The target was the flagellar protein FlbD from Acidobacteriota, possibly a single domain of it.

Target sequence: MIELTRLNGHALYINADLIKYIEAAPDTMITLVTNEKTVVRESCQQVLELAHQYKVNLLRATWPTAADALTAKFAHNIEETSR

Starting antibody Fv, with the heavy and light chains each numbered sequentially: VH: QVQLTESGPGLVAPSQSLSITCTVSGFSLTDSSVHWVRQPPGKGLEWLVVIDLDDDKGYNSALKSRLSISKDNSKSQVFLKMNSLQTDDTAMYYCARGHPPDYWGQGTTLTVSS VL: DIELTQSPATLSVTPGDSVSLSCRASQSVEINLHWYQQKSHESPRLLIKYASELESGIPSRFSGSGSGTDFTLSINSVETEDFGMYFCQQDYSGSDTFGGGTKLEIK

All structures and changes in binding described here were computed, and none was measured.

## Step 1: heavy S32Y and G98H

The prediction was that heavy S32Y and G98H together weakened binding greatly. Both original residues, Ser32 in CDR-H1 and Gly98 in CDR-H3, only grazed the target loop carrying Pro26 and Asp27. The variant could not be placed reliably, so its contacts were unknown. Two added rings may have crowded that loop, but neither could be blamed individually. The starting design remained the template.

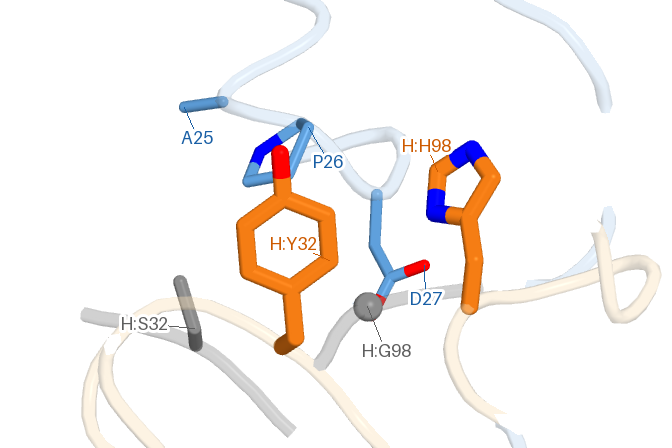
Heavy S32Y and G98H beside target Ala25, Pro26 and Asp27, with old side chains in gray, new ones in orange and target residues in blue. Dashes in these pictures mark polar contacts in a single prediction; the text counts only contacts that most of the models share.

## Step 2: light Y50N

The light Y50N variant was set against the template, and its predicted binding was about the same. In CDR-L2, Tyr50 had hydrogen-bonded to the backbone of target Arg41 and rested against Glu42 and Ser43, whereas asparagine merely brushed Ser43. Light Asp91 also lost its bond to Arg41. A new hydrogen bond from light Glu30 to target Gln46 may have compensated. The template kept its tyrosine.

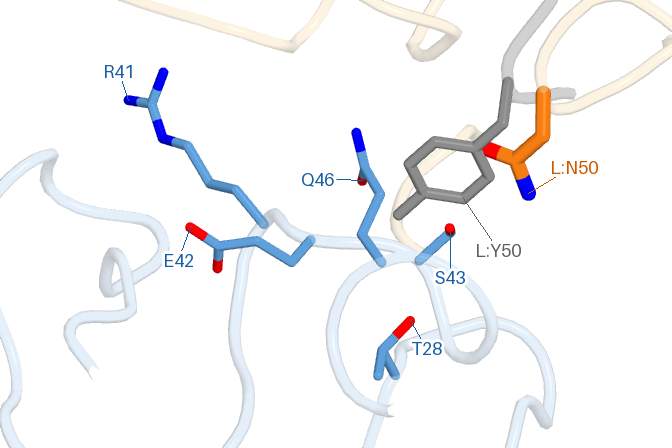
Light Y50N near target Arg41, Glu42, Ser43 and Gln46.

## Step 3: heavy S33R and D52W

With heavy S33R and D52W, predicted affinity was severely compromised. Ser33 in CDR-H1 had hydrogen-bonded to target Asp27 through both backbone and side chain, while Asp52 in CDR-H2 lay at the fringe of target Leu7. No dependable model of the complex emerged. Although arginine can pair with aspartate, one or both of the larger side chains probably lacked room. Both were discarded.

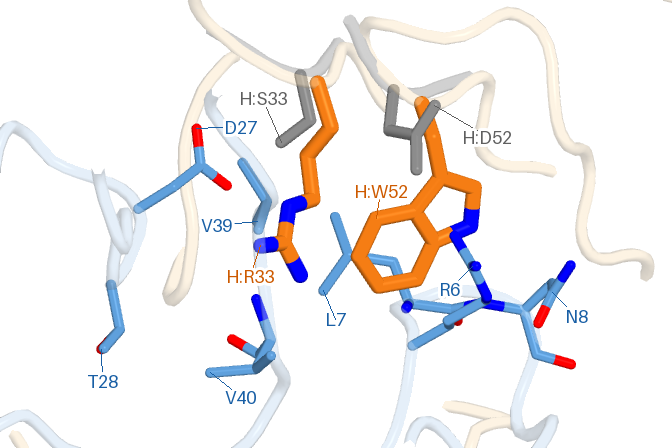
Heavy S33R and D52W, laid onto the template's pose, near target Leu7, Asp27 and Val39.

## Step 4: heavy S33V

On its own, heavy S33V was expected to weaken binding. Valine preserved the backbone bond to target Asp27 and lay against Leu7, Asp27 and Val39, but had no hydroxyl to offer the carboxylate. Neither this packing nor a new bond from heavy Ser32 to Asp27 made up the difference. The hydroxyl at position 33 appeared to be worth more than added nonpolar surface, and serine stayed.

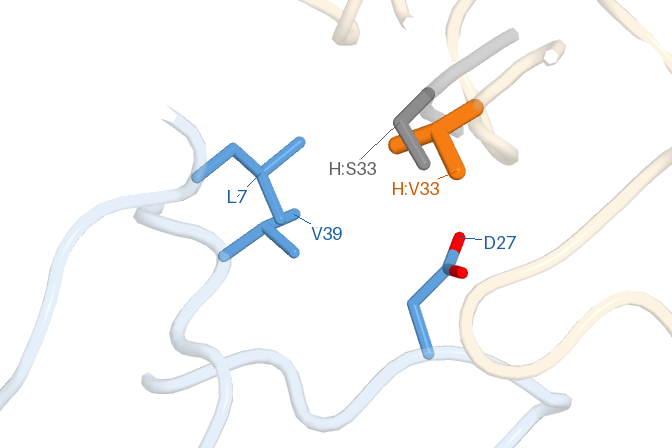
Heavy S33V among target Leu7, Asp27 and Val39.

## Step 5: heavy L53I and light Y92R

Compared with the template, the variant bearing heavy L53I and light Y92R was superior in predicted binding. In CDR-L3, Tyr92 had bonded to target Arg41 through its backbone. Arginine gave up that bond but formed a salt bridge with target Glu42 and a hydrogen bond to Thr5. In CDR-H2, Ile53 met target Val39 as leucine had, and heavy Asp52 settled against target Leu7. The charge pair was the likeliest source of the gain, although it was not isolated. Both substitutions entered the template.

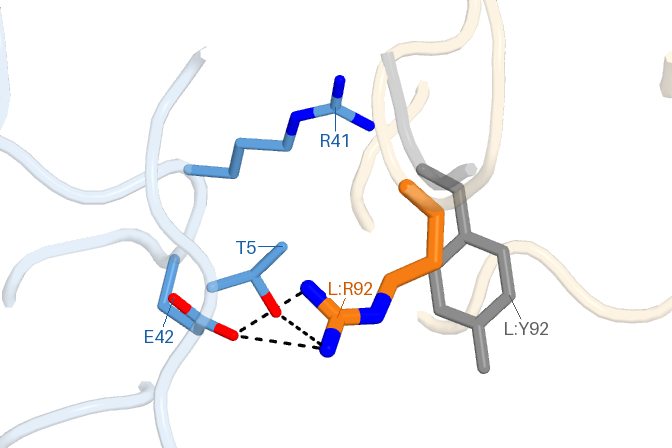
Light Y92R with target Thr5, Arg41 and Glu42.

## Step 6: heavy D56N and light D91W

For heavy D56N with light D91W, computed affinity was essentially unaltered. Neutralizing Asp56 in CDR-H2 removed its salt bridge with target Arg6. In CDR-L3, Trp91 traded a backbone bond to target Arg41 for packing against Leu7 and Arg41, and heavy Asp52 gained contact with target Val39. Gains and losses may have cancelled, or each may have been small. Neither substitution was kept.

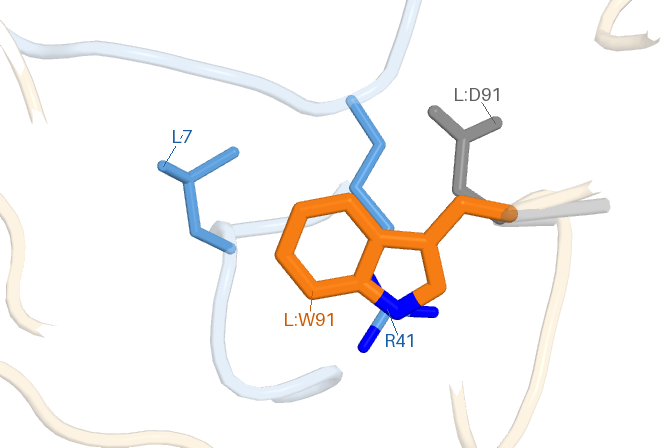
Light D91W beside target Leu7 and Arg41.

## Step 7: heavy G58P and light R92T

Heavy G58P and light R92T were together predicted to weaken binding. Threonine, short and uncharged, lost the links that Arg92 had made to target Glu42 and Thr5. Pro58 in CDR-H2 pressed closer to target Asn8, but heavy Val50 parted from Leu7, and the hydrogen bonds around target Arg41 changed partners. The lost salt bridge was a plausible cause, though proline's constraint on the backbone could have contributed. The template was retained.

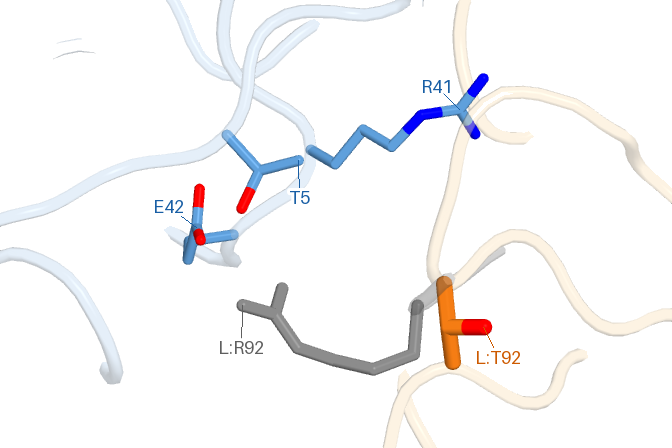
Light R92T near target Thr5, Arg41 and Glu42.

## Step 8: heavy R97L and light I31L

When heavy R97L and light I31L were tested against the template, modelled binding was much the same. Leu97 in CDR-H3 lay against target Pro26 as arginine had, suggesting that this contact relied on aliphatic carbons more than charge. Leu31 in CDR-L1 drew back from target Gln46. Heavy Phe27 replaced heavy Asp102 against Pro26, while heavy Ser32 and Ile53 gained contacts with target Asp27 and Lys37, respectively. The pair was not adopted.

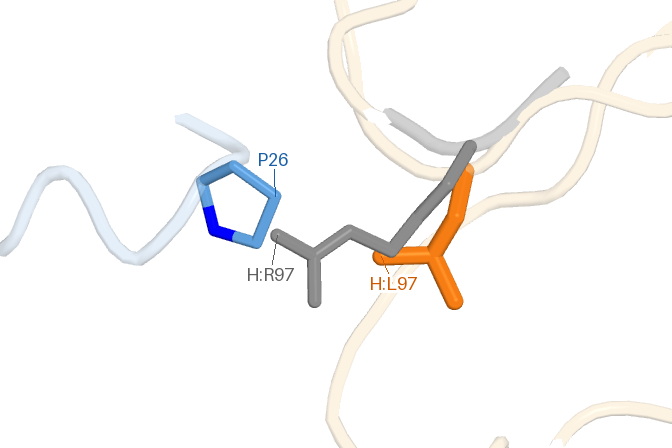
Heavy R97L beside target Pro26.

## Step 9: heavy S32A and D54N

Heavy S32A combined with D54N improved the predicted affinity. Where serine had only skirted target Pro26, Ala32 rested on its ring, a natural partner for a methyl group. In CDR-H2, Asp54 had made little contact, but Asn54 hydrogen-bonded to the backbone of target Lys37; an amide can donate a hydrogen bond, which a carboxylate cannot. Light Asp96 also formed a salt bridge with target Arg41, while heavy Asp52 and Asp102 lost packing contacts. The credit could not be divided, and both substitutions were carried forward.

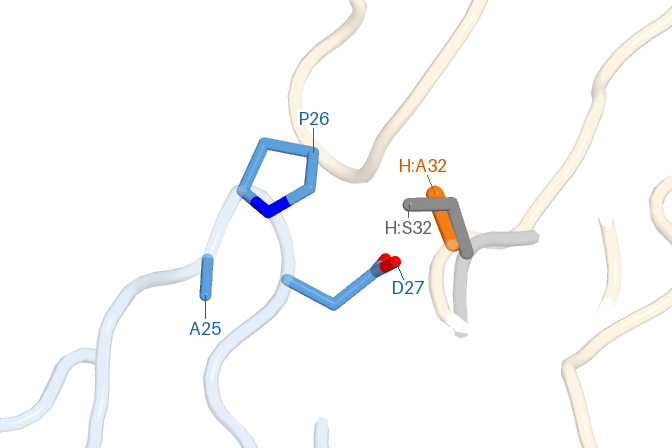
Heavy S32A beside target Ala25, Pro26 and Asp27.

## Step 10: light D96M

The calculation indicated that light D96M strengthened binding. This CDR-L3 substitution replaced the salt bridge to target Arg41 with packing against the same residue, and heavy His99 lost its own contact there. Arginine offers a hydrocarbon stem and a flat guanidinium face, both of which a flexible methionine can cover. The salt bridge may not have repaid the cost of stripping water from the aspartate. Met96 joined the template.

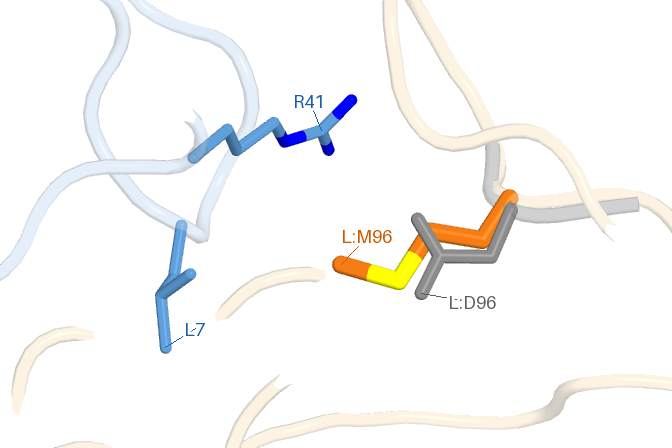
Light D96M with target Leu7 and Arg41.

## Step 11: heavy K57E and light S93K

Set beside the template, the variant with heavy K57E and light S93K was comparable in predicted binding. Heavy position 57 stayed at the margin of target Asn8, and light position 93 at the margin of target Arg41. Neither new charge found a partner, presumably because both side chains faced mostly solvent. The template was left as it was.

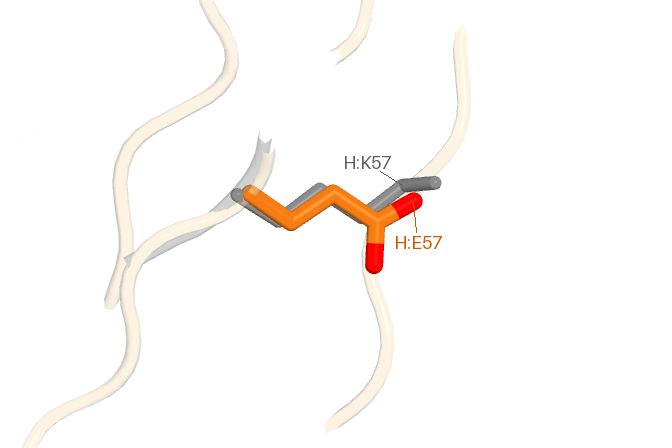
Heavy K57E, with no target residue close enough to be drawn.

## Step 12: heavy D56E

After heavy D56E, the expected affinity was practically unchanged. Glutamate maintained the salt bridge that aspartate had made with target Arg6. The long, flexible arginine could apparently accommodate a partner with an extra methylene group, but the added reach brought no advantage. Asp56 was retained.

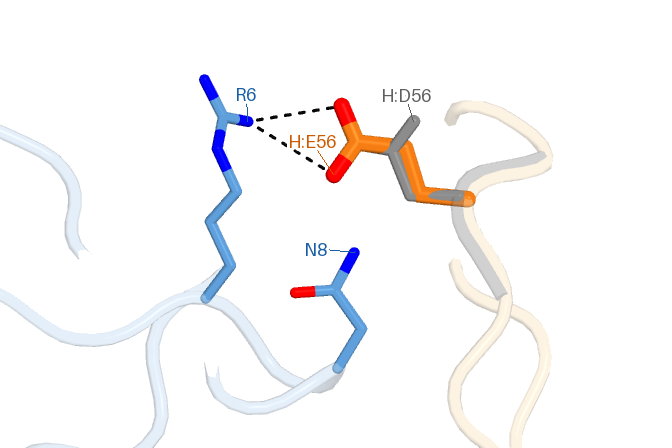
Heavy D56E near target Arg6 and Asn8.

## Step 13: heavy S33G and light Y50I

The models suggested that heavy S33G with light Y50I weakened binding sharply. Gly33 held target Asp27 through its backbone alone. Ile50 touched target Ser43 but lost the tyrosine's contact with Glu42 and its bond to the Arg41 backbone. Heavy His99 returned to Arg41, to little avail. Because Y50N had been tolerated and S33V had not, the missing serine hydroxyl was the stronger suspect, although losses at both sites may have compounded. Neither substitution was kept.

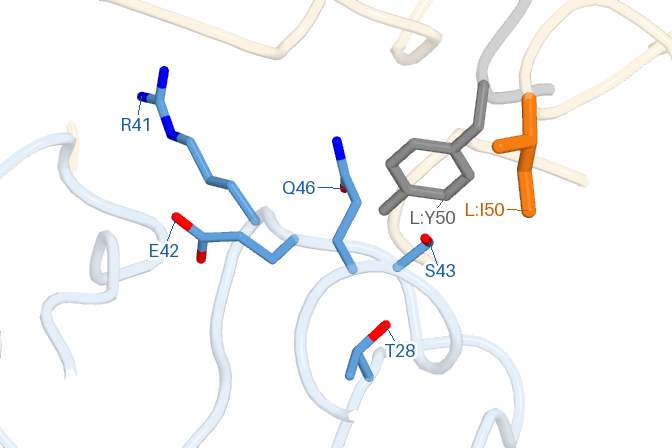
Light Y50I near target Arg41, Glu42 and Ser43.

## Step 14: light Y50M and R92Y

Judged against the template, the variant carrying light Y50M and R92Y was inferior in computed binding. Met50 reached only target Ser43, and both this position and light Asn32 lost their bonds to the backbone of target Arg41. Restoring tyrosine at position 92 removed the links to target Glu42 and Thr5. As in step 7, the loss of Arg92 coincided with a decline, which supported its importance without isolating it. The template stood.

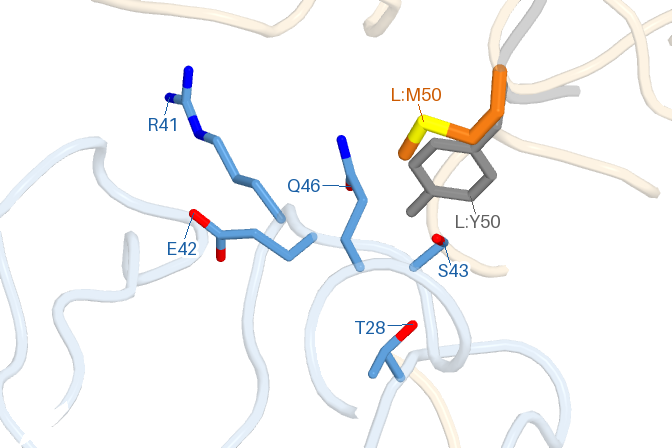
Light Y50M near target Arg41, Glu42 and Ser43.

## Step 15: heavy A32V

Predicted affinity with heavy A32V was about level with that of the template. Valine sat against target Pro26 just as alanine had, and light Asp91 gained some packing with target Arg41. The site evidently admitted a slightly larger nonpolar group, but a methyl seemed sufficient. Alanine stayed.

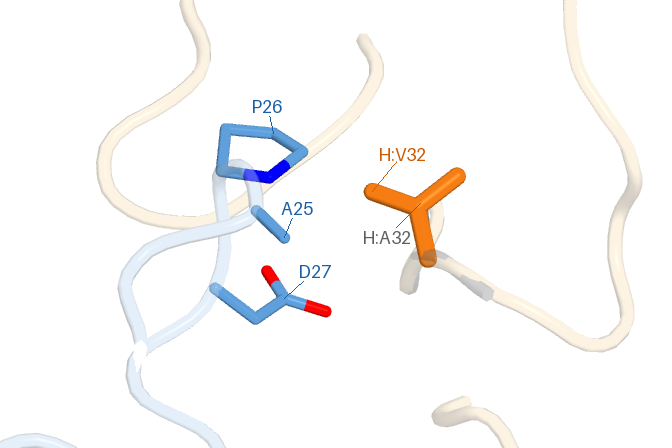
Heavy A32V beside target Ala25, Pro26 and Asp27.

## Step 16: heavy G98D

The prediction for heavy G98D was a large loss of binding. Where glycine had left space, aspartate pressed against target Pro26 and Asp27, bringing like charges together. Heavy Ala32 and Arg97 both lost contact with Pro26. Repulsion probably contributed, but the poor result of the histidine-bearing variant in step 1 was also consistent with a simple lack of room. Gly98 was retained.

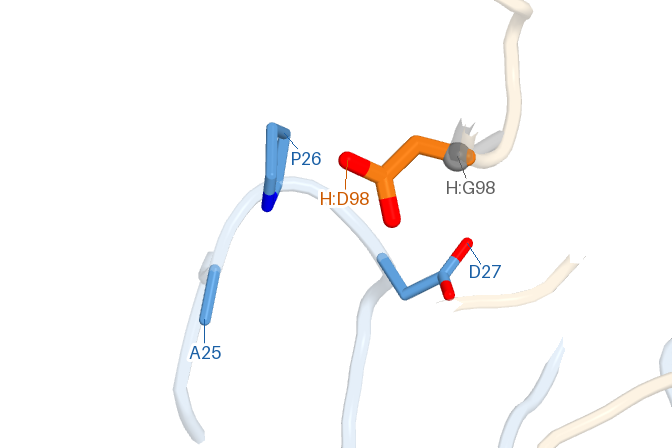
Heavy G98D beside target Ala25, Pro26 and Asp27.

## Step 17: light G94Q

The light G94Q variant was compared with the template, and its modelled binding was scarcely different. In CDR-L3, glutamine kept the glycine's backbone bond to target Arg41 and added a hydrogen bond to the backbone of target Asn8. Light Asp91 and Ser93 gained contacts with Arg41, while light Asn32 lost its bond there. These exchanges appeared to balance, and the substitution was not adopted.

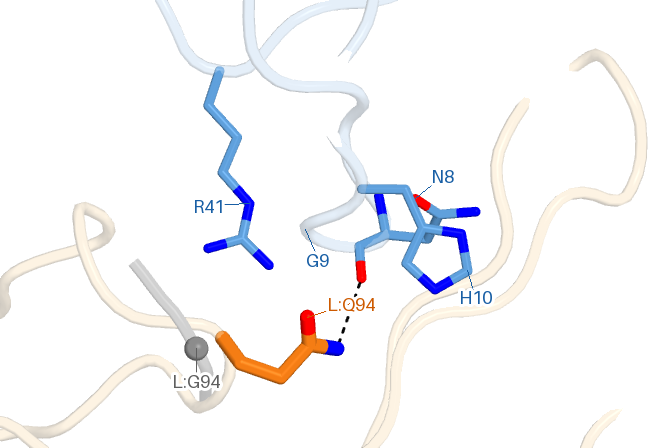
Light G94Q near target Asn8, Gly9, His10 and Arg41.

## What the predictions favored

The best design was the template reached in step 10, carrying heavy S32A, L53I and D54N with light Y92R and D96M. Its predicted binding was far better than that of the starting design, and its interface was modelled with confidence.

Final sequence: VH: QVQLTESGPGLVAPSQSLSITCTVSGFSLTDASVHWVRQPPGKGLEWLVVIDINDDKGYNSALKSRLSISKDNSKSQVFLKMNSLQTDDTAMYYCARGHPPDYWGQGTTLTVSS VL: DIELTQSPATLSVTPGDSVSLSCRASQSVEINLHWYQQKSHESPRLLIKYASELESGIPSRFSGSGSGTDFTLSINSVETEDFGMYFCQQDRSGSMTFGGGTKLEIK

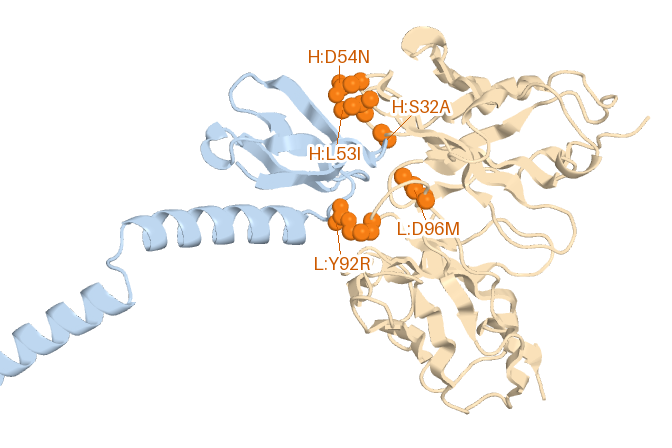
The final complex, with the target in pale blue, the binder in pale orange and the side chains that differ from the start as orange spheres.

At the target's Pro26–Asp27 loop, the predictions favored small heavy-chain residues: serine at 33 to bond with Asp27, glycine at 98, and alanine or valine at 32 against Pro26. Nearby, heavy Val50 and His99 covered target Leu7, Ile53 met Met29 and Val39, and Asn54 bonded to the Lys37 backbone. Either acidic residue at heavy 56 paired with target Arg6.

Around target Arg41 and Glu42, the predictions favored light Arg92 for its reach to Glu42 and Thr5, and methionine over aspartate at light 96. Light Asn32 and Tyr50 bonded to the backbone of Arg41, which was also held by the backbones of light Asp91 and Gly94, although these bonds could be traded for other contacts.

The changes to avoid, according to the models, were removing the hydroxyl at heavy 33, adding bulk or negative charge beside target Asp27, and probably giving up light Arg92. Charges at the rim made little difference, and a salt bridge was not always preferable to good packing.